# Nanobody variants against Protein C10

The target was Protein C10 from Endopterygota, in a sequence that may represent one domain of the protein. Its site comprised helical surfaces rich in hydrophobic side chains, with several lysines and a stretch near the N terminus. The binder was a 118-residue nanobody with three binding loops, CDR1 to CDR3.

Target sequence: MSYLTNFTNETGKSILVDILKTINLAENSQKITEAKAIAGKEMIAMMQYVFPIVMQIQIDVIKNYGFAANREGLC

Starting nanobody: QVQLVESGGGLVQAGGSLRLSCVVSGSVPDFYFMGWYRQAPGKQRELVAAILPFGLTLYVDSVKGRFTISKDNAKKTVYLQMNSLKPEDTADYFCNLLWYSDDIVDVWGQGTQVTVSS

Residues were numbered sequentially along each chain, not by an antibody scheme. All structures and binding outcomes were computational estimates, and none was measured. Every replacement was made in the nanobody, and each variant was built from and compared with the best design so far.

## p.Phe31Asn/p.Phe54Leu/p.Leu58His

Phe31 in CDR1 lay against target Ile32 and Val54. In CDR2, Phe54 contacted target Met47, Val50, Phe51 and Val54, while Leu58 grazed target Leu16 and Ile62. Predicted affinity fell sharply. No reliable pose emerged. Losing two aromatic rings from a hydrophobic surface may have been costly, but the three effects were inseparable.

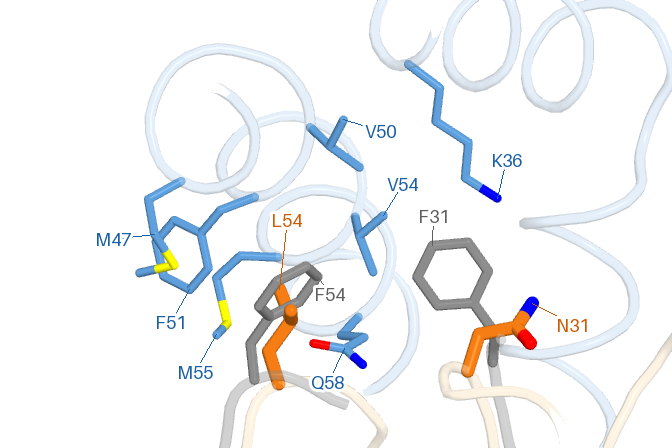
The p.Phe54Leu and p.Phe31Asn side chains, laid onto the earlier pose near target Met47, Phe51 and Val54, with old side chains gray, new ones orange and target residues blue. Only one of the repeated predictions is pictured each time, with dashes for its possible hydrogen bonds; the text counts only contacts that most of the models share.

## p.Tyr100Asn

Tyr100 in CDR3 rested against target Asn24. The variant underperformed in silico. Its placement was uncertain, but this single replacement suggested that a short amide could not substitute for the broad tyrosine ring.

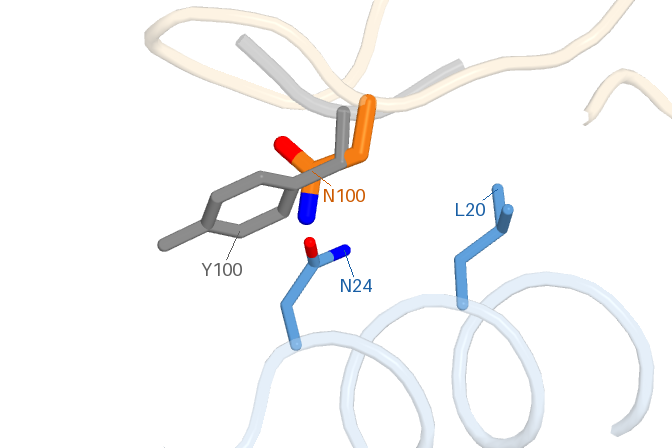
The p.Tyr100Asn replacement near target Leu20 and Asn24.

## p.Phe31Ser/p.Phe33His/p.Thr57Asp

Phe31 contacted target Ile32 and Val54, Phe33 in CDR1 covered target Leu16, Ile19 and Leu20, and Thr57 in CDR2 brushed target Met1 and Ser2. Predicted affinity was essentially unchanged, and the variant was not kept. Ser31 only skimmed target Leu20, His33 retained target Ile19 and Leu20, and binder Asp30 lost its salt bridge to target Lys36. A new backbone hydrogen bond between Asp57 and target Tyr3 may have offset these losses.

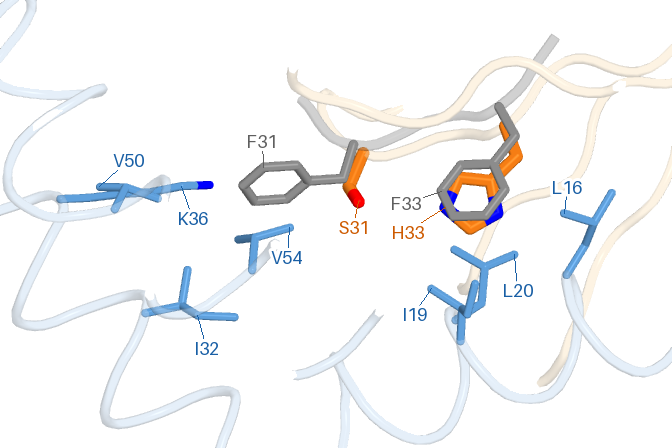
The p.Phe33His and p.Phe31Ser replacements near target Leu16, Ile19, Leu20, Ile32 and Val54.

## p.Phe33Pro/p.Ser101Thr

Phe33 covered target Leu16, Ile19 and Leu20, whereas Ser101 in CDR3 had no persistent target contact. The pair was predicted to diminish binding. The complex could not be modelled with confidence. Proline may have distorted the CDR1 backbone, although it was not tested alone.

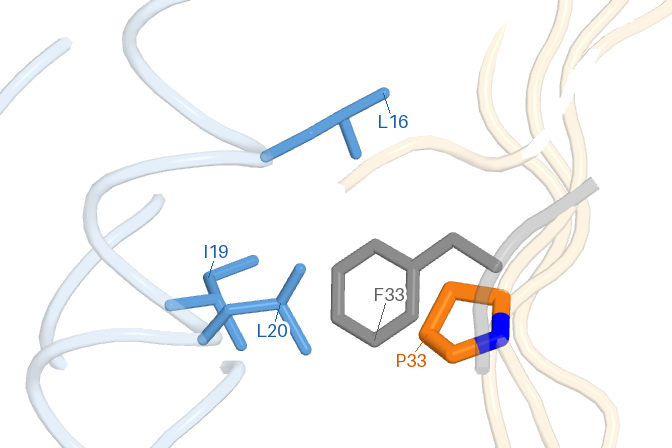
The p.Phe33Pro replacement, laid onto the earlier pose beside target Leu16, Ile19 and Leu20.

## p.Leu58Tyr

Leu58 made only glancing contact with target Leu16 and Ile62. This variant was expected to be a weaker binder. No dependable pose was available to explain why, though a larger ring with a polar group may have fitted poorly there.

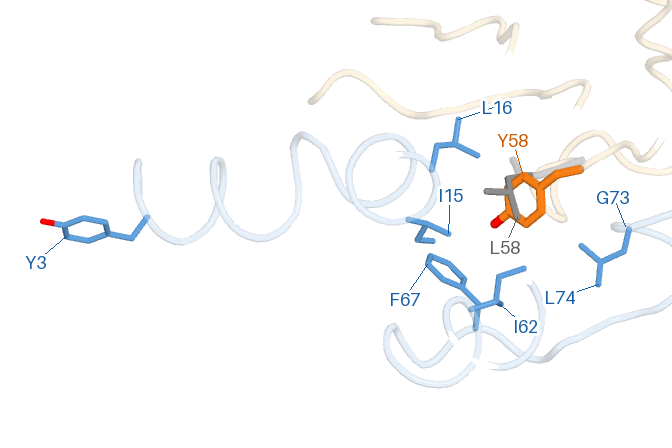
The p.Leu58Tyr replacement near target Tyr3, Leu16, Ile62 and Phe67.

## p.Leu56Met/p.Tyr59Gly/p.Leu98Met

In CDR2, Leu56 contacted target Met55 and Gln58, and Tyr59 lightly touched target Ser2, Leu4, Thr5 and Phe7. Leu98 in CDR3 met target Leu16 and Leu20. Predicted affinity rose, and all three replacements were carried forward.

Met56 additionally reached target Ile62, Met98 kept the leucine's partners, and Gly59 grazed target Tyr3 and Phe7. In the framework, hydrogen bonds to target Asn9 rearranged, Tyr37 met target Lys13, and Asp61 gained a backbone hydrogen bond with target Phe7. Flexible methionines and the removal of a bulky ring may together have allowed a closer fit.

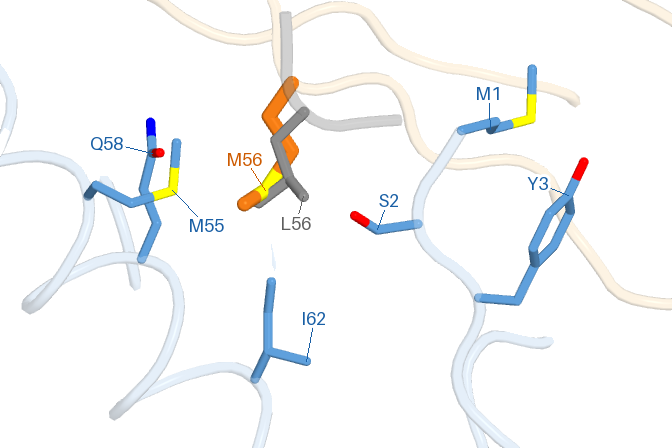
The p.Leu56Met replacement near target Met55, Gln58 and Ile62.

## p.Phe33Tyr

Phe33 still lay against target Leu16, Ile19 and Leu20. Adding a hydroxyl was predicted to diminish binding. Tyr33 hydrogen-bonded to target Gln58 but left target Leu16. Binder Leu47 also lost that contact, and binder Leu58 and Asp61 lost their interactions with target Phe7. Accommodating the hydroxyl probably shifted the nanobody at a cost greater than the new bond repaid.

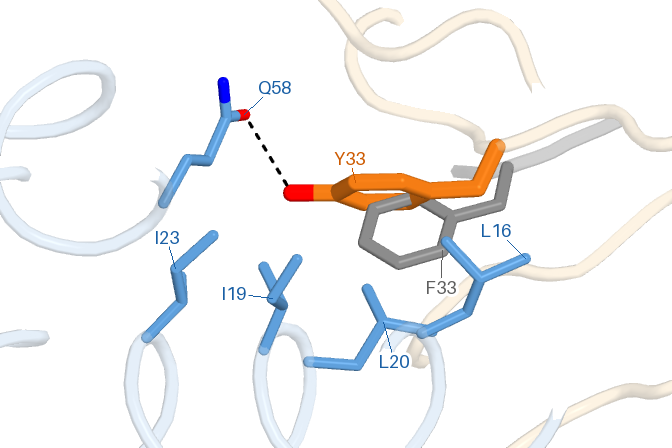
The p.Phe33Tyr replacement near target Leu16, Ile19, Leu20 and Gln58.

## p.Phe31Tyr

Phe31 now contacted target Ile32, Lys36 and Val54. The variant outperformed in silico and became the best design so far. Tyr31 lay against target Leu20, Ile23 and Val54 and hydrogen-bonded to target Gln58. In this background, the ring apparently could satisfy its hydroxyl while remaining among hydrophobic neighbours.

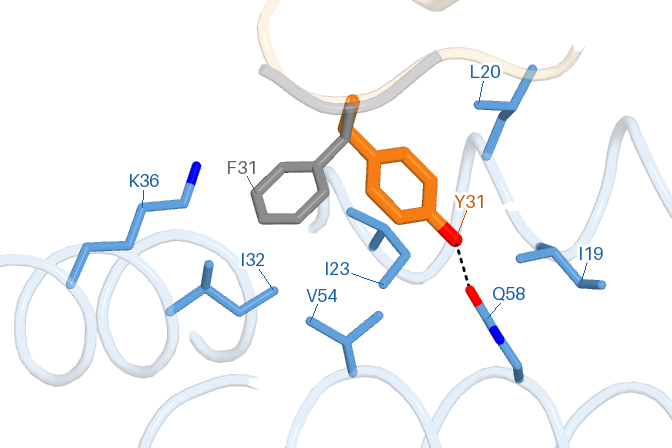
The p.Phe31Tyr replacement near target Leu20, Ile23, Ile32, Val54 and Gln58.

## p.Tyr31Trp/p.Tyr100Phe/p.Asp106Glu

Tyr31 contacted target Leu20, Ile23, Val54 and Gln58. In CDR3, Tyr100 met target Asn24, and Asp106 formed a salt bridge with target Lys13. Predicted affinity fell. Trp31 settled against target Ile32, Val50 and Val54 without the hydrogen bond, Phe100 added target Lys21, and Glu106 preserved the bridge. Binder Met98 lost target Leu16. The bulkier indole may have disturbed the fit, but the missing hydroxyl at binder position 100 could also have mattered.

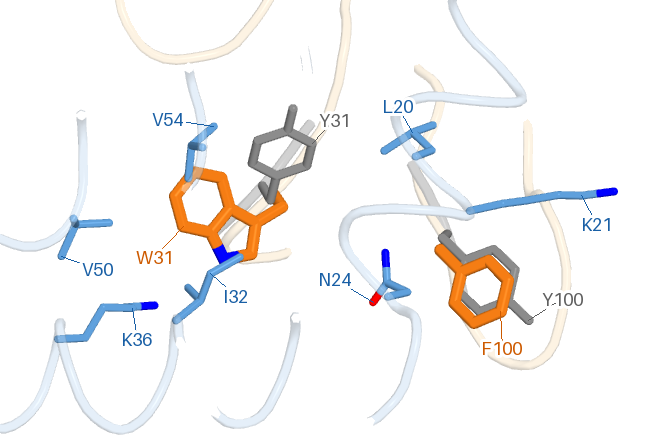
The p.Tyr31Trp and p.Tyr100Phe replacements near target Lys21, Asn24, Ile32, Val50 and Val54.

## p.Met98Leu/p.Tyr100Asp

Met98 spanned target Lys13, Leu16, Val17 and Leu20, and Tyr100 touched target Asn24. The result was expected to be a weaker binder. Leu98 reached only the two target leucines, while Asp100 gained a salt bridge to target Lys21 and a hydrogen bond to target Asn24. These polar interactions, which compete with water, apparently did not make up for the lost side-chain surface.

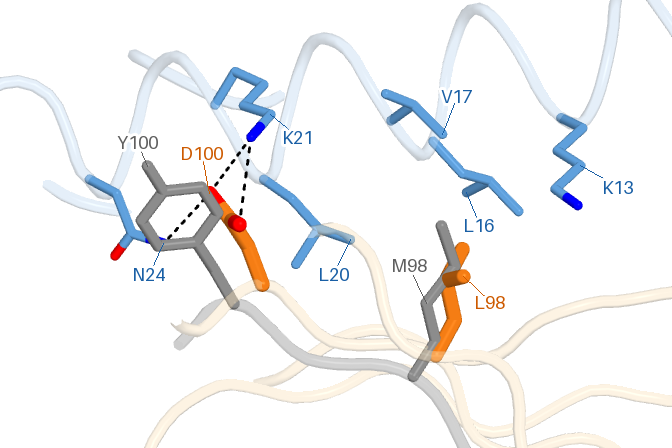
The p.Met98Leu and p.Tyr100Asp replacements near target Leu16, Val17, Leu20, Lys21 and Asn24.

## p.Phe33Ile/p.Asp106Glu

Phe33 covered target Leu16, Ile19 and Leu20, and Asp106 paired with target Lys13. Together, the replacements were predicted to boost binding, and both were retained. Ile33 contacted the two target leucines, and Glu106 kept the salt bridge. Binder Tyr31 moved toward target Ile32, giving up target Leu20, Val54 and its bond to Gln58. A compact branched side chain may have suited the aliphatic patch, but the contacts did not clearly explain the gain.

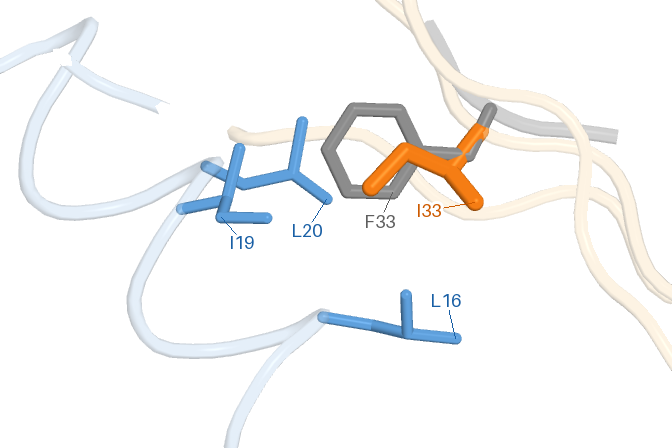
The p.Phe33Ile replacement beside target Leu16, Ile19 and Leu20.

## p.Asp103Gly

Asp103 in CDR3 only brushed target Lys21. The variant performed about equally in silico and was not adopted. Gly103 had no lasting target contact, suggesting that the peripheral aspartate had contributed little.

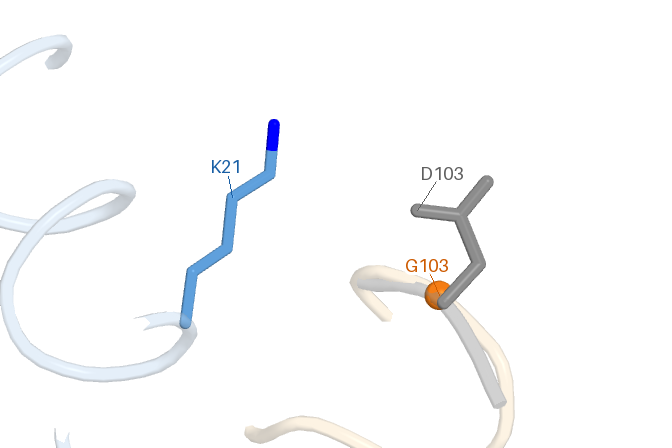
The p.Asp103Gly replacement near target Lys21.

## p.Tyr31Phe/p.Gly55Asn/p.Ile104Val

Tyr31 now rested on target Ile23 and Ile32. Gly55 in CDR2 had no stable contact, and Ile104 in CDR3 touched target Val17, Leu20 and Lys21. This variant was expected to be a stronger binder and became the best design so far.

Phe31 met target Ile32 and Val54, Asn55 made no stable contact, and Val104 kept target Leu20 and Lys21. Binder Met56 regained target Ile62, while binder Met98 lost target Val17 and Leu20. With its bond to target Gln58 already gone, the tyrosine hydroxyl may have become dispensable, although no replacement was isolated.

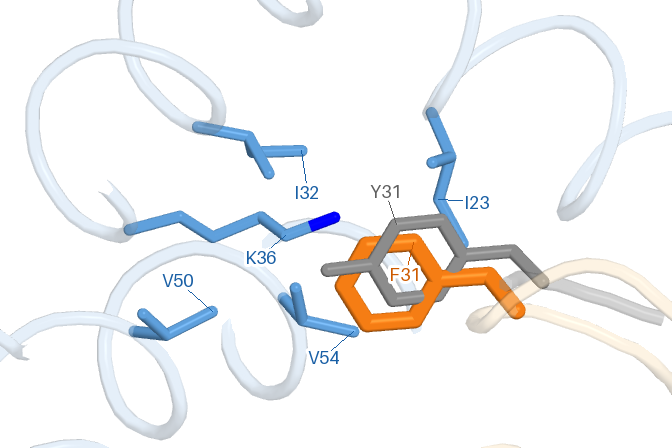
The p.Tyr31Phe replacement near target Ile23, Ile32 and Val54.

## p.Asp30Trp/p.Thr57Asn/p.Tyr100Glu

Asp30 in CDR1 formed a salt bridge with target Lys36, Thr57 contacted target Met1, and Tyr100 lay against target Lys21 and Asn24. The combination underperformed in silico. Trp30 spread over target Ile32, Lys36, Met46, Val50 and Val54, and binder Phe31 shifted away from target Ile32. Asn57 added a backbone hydrogen bond with target Ser2, and Glu100 met target Leu20 and Asn24. Losing the salt bridge and the tyrosine ring may have outweighed the added contacts.

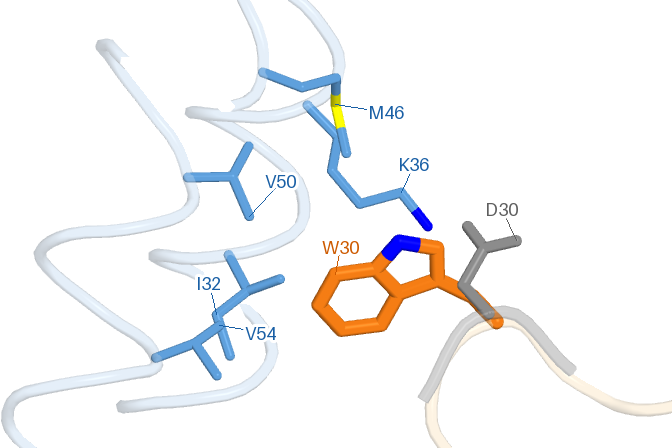
The p.Asp30Trp replacement near target Ile32, Lys36, Met46, Val50 and Val54.

## p.Tyr32His/p.Phe54Gln/p.Thr57Asn

Tyr32 in CDR1 skimmed target Leu20, Phe54 contacted target Met47, Val50, Phe51 and Val54, and Thr57 touched target Met1. Predicted affinity fell steeply. His32 had no persistent contact, Gln54 retained only target Phe51 and Val54, and Asn57 again bonded to the backbone of target Ser2. Binder Met56 and Leu58 both lost target Ile62. A polar amide in the hydrophobic patch was the likeliest cause, though it was not tested separately.

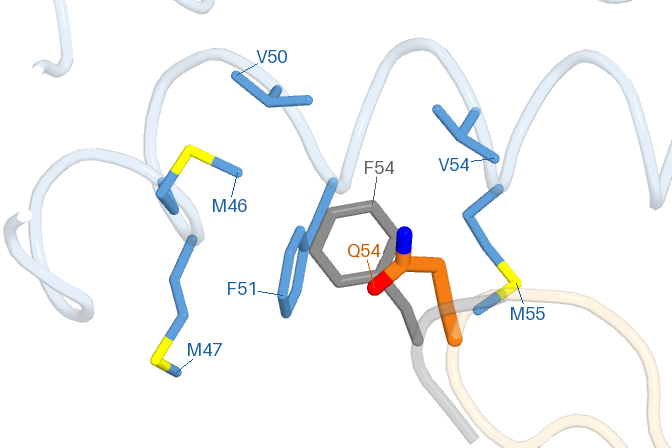
The p.Phe54Gln replacement near target Met47, Val50, Phe51 and Val54.

## p.Pro53Ala/p.Met56Leu/p.Gly59Tyr

In CDR2, Pro53 lay against target Gln58 and bonded to it through the backbone, Met56 contacted target Met55 and Ile62, and Gly59 shared a backbone hydrogen bond with target Ser2. The replacements were predicted to diminish binding. Ala53 kept only its hydrogen bond, Leu56 exchanged target Ile62 for Gln58, and Tyr59 merely grazed the target's N terminus. Shorter reach and the lost backbone pairing probably contributed.

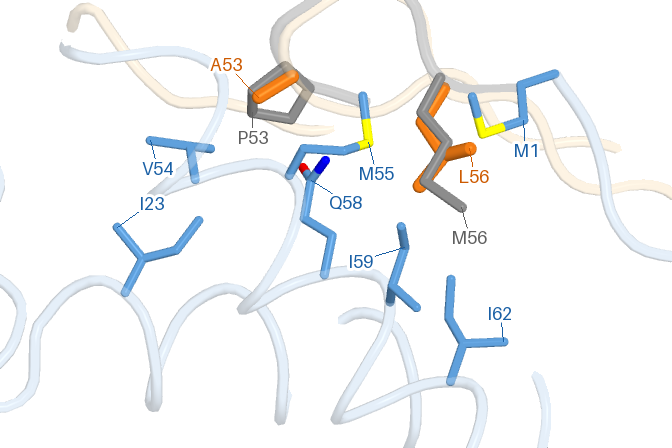
The p.Met56Leu and p.Pro53Ala replacements near target Met55, Gln58 and Ile62.

## Final design

The best design overall carried p.Phe33Ile/p.Gly55Asn/p.Leu56Met/p.Tyr59Gly/p.Leu98Met/p.Ile104Val/p.Asp106Glu. It was expected to be a much stronger binder than the starting nanobody, and its interface was modelled with confidence.

Final nanobody: QVQLVESGGGLVQAGGSLRLSCVVSGSVPDFYIMGWYRQAPGKQRELVAAILPFNMTLGVDSVKGRFTISKDNAKKTVYLQMNSLKPEDTADYFCNLMWYSDDVVEVWGQGTQVTVSS

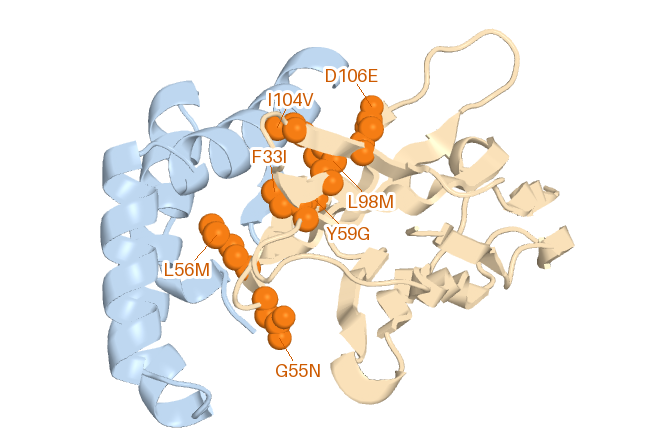
The whole final complex, with the target pale blue, the binder pale orange and side chains that differ from the start as orange spheres.

## What the predictions favored

The predictions favored hydrophobic side chains over the target helices. Binder Phe54 covered target Met47, Val50, Phe51 and Val54, and both variants replacing it fared far worse, albeit with other changes. Binder position 31 suited phenylalanine or tyrosine, apparently depending on whether a hydroxyl could reach target Gln58. Binder Ile33 and Met98 served the patch around target Leu16, and binder Met56 reached target Met55 and Ile62.

Around this core, the favored design kept acidic residues at binder positions 30 and 106, opposite target Lys36 and Lys13. Binder Gly59 paired with the target's N-terminal backbone, and binder Tyr100 lay over target Lys21 and Asn24. Every variant replacing that tyrosine underperformed in silico.

The clearest replacements to avoid, each tested alone, were tyrosine at binder position 33 or 58 and asparagine at 100. More generally, the predictions did not reward a new hydrogen bond or salt bridge reliably when it came at the expense of hydrophobic fit.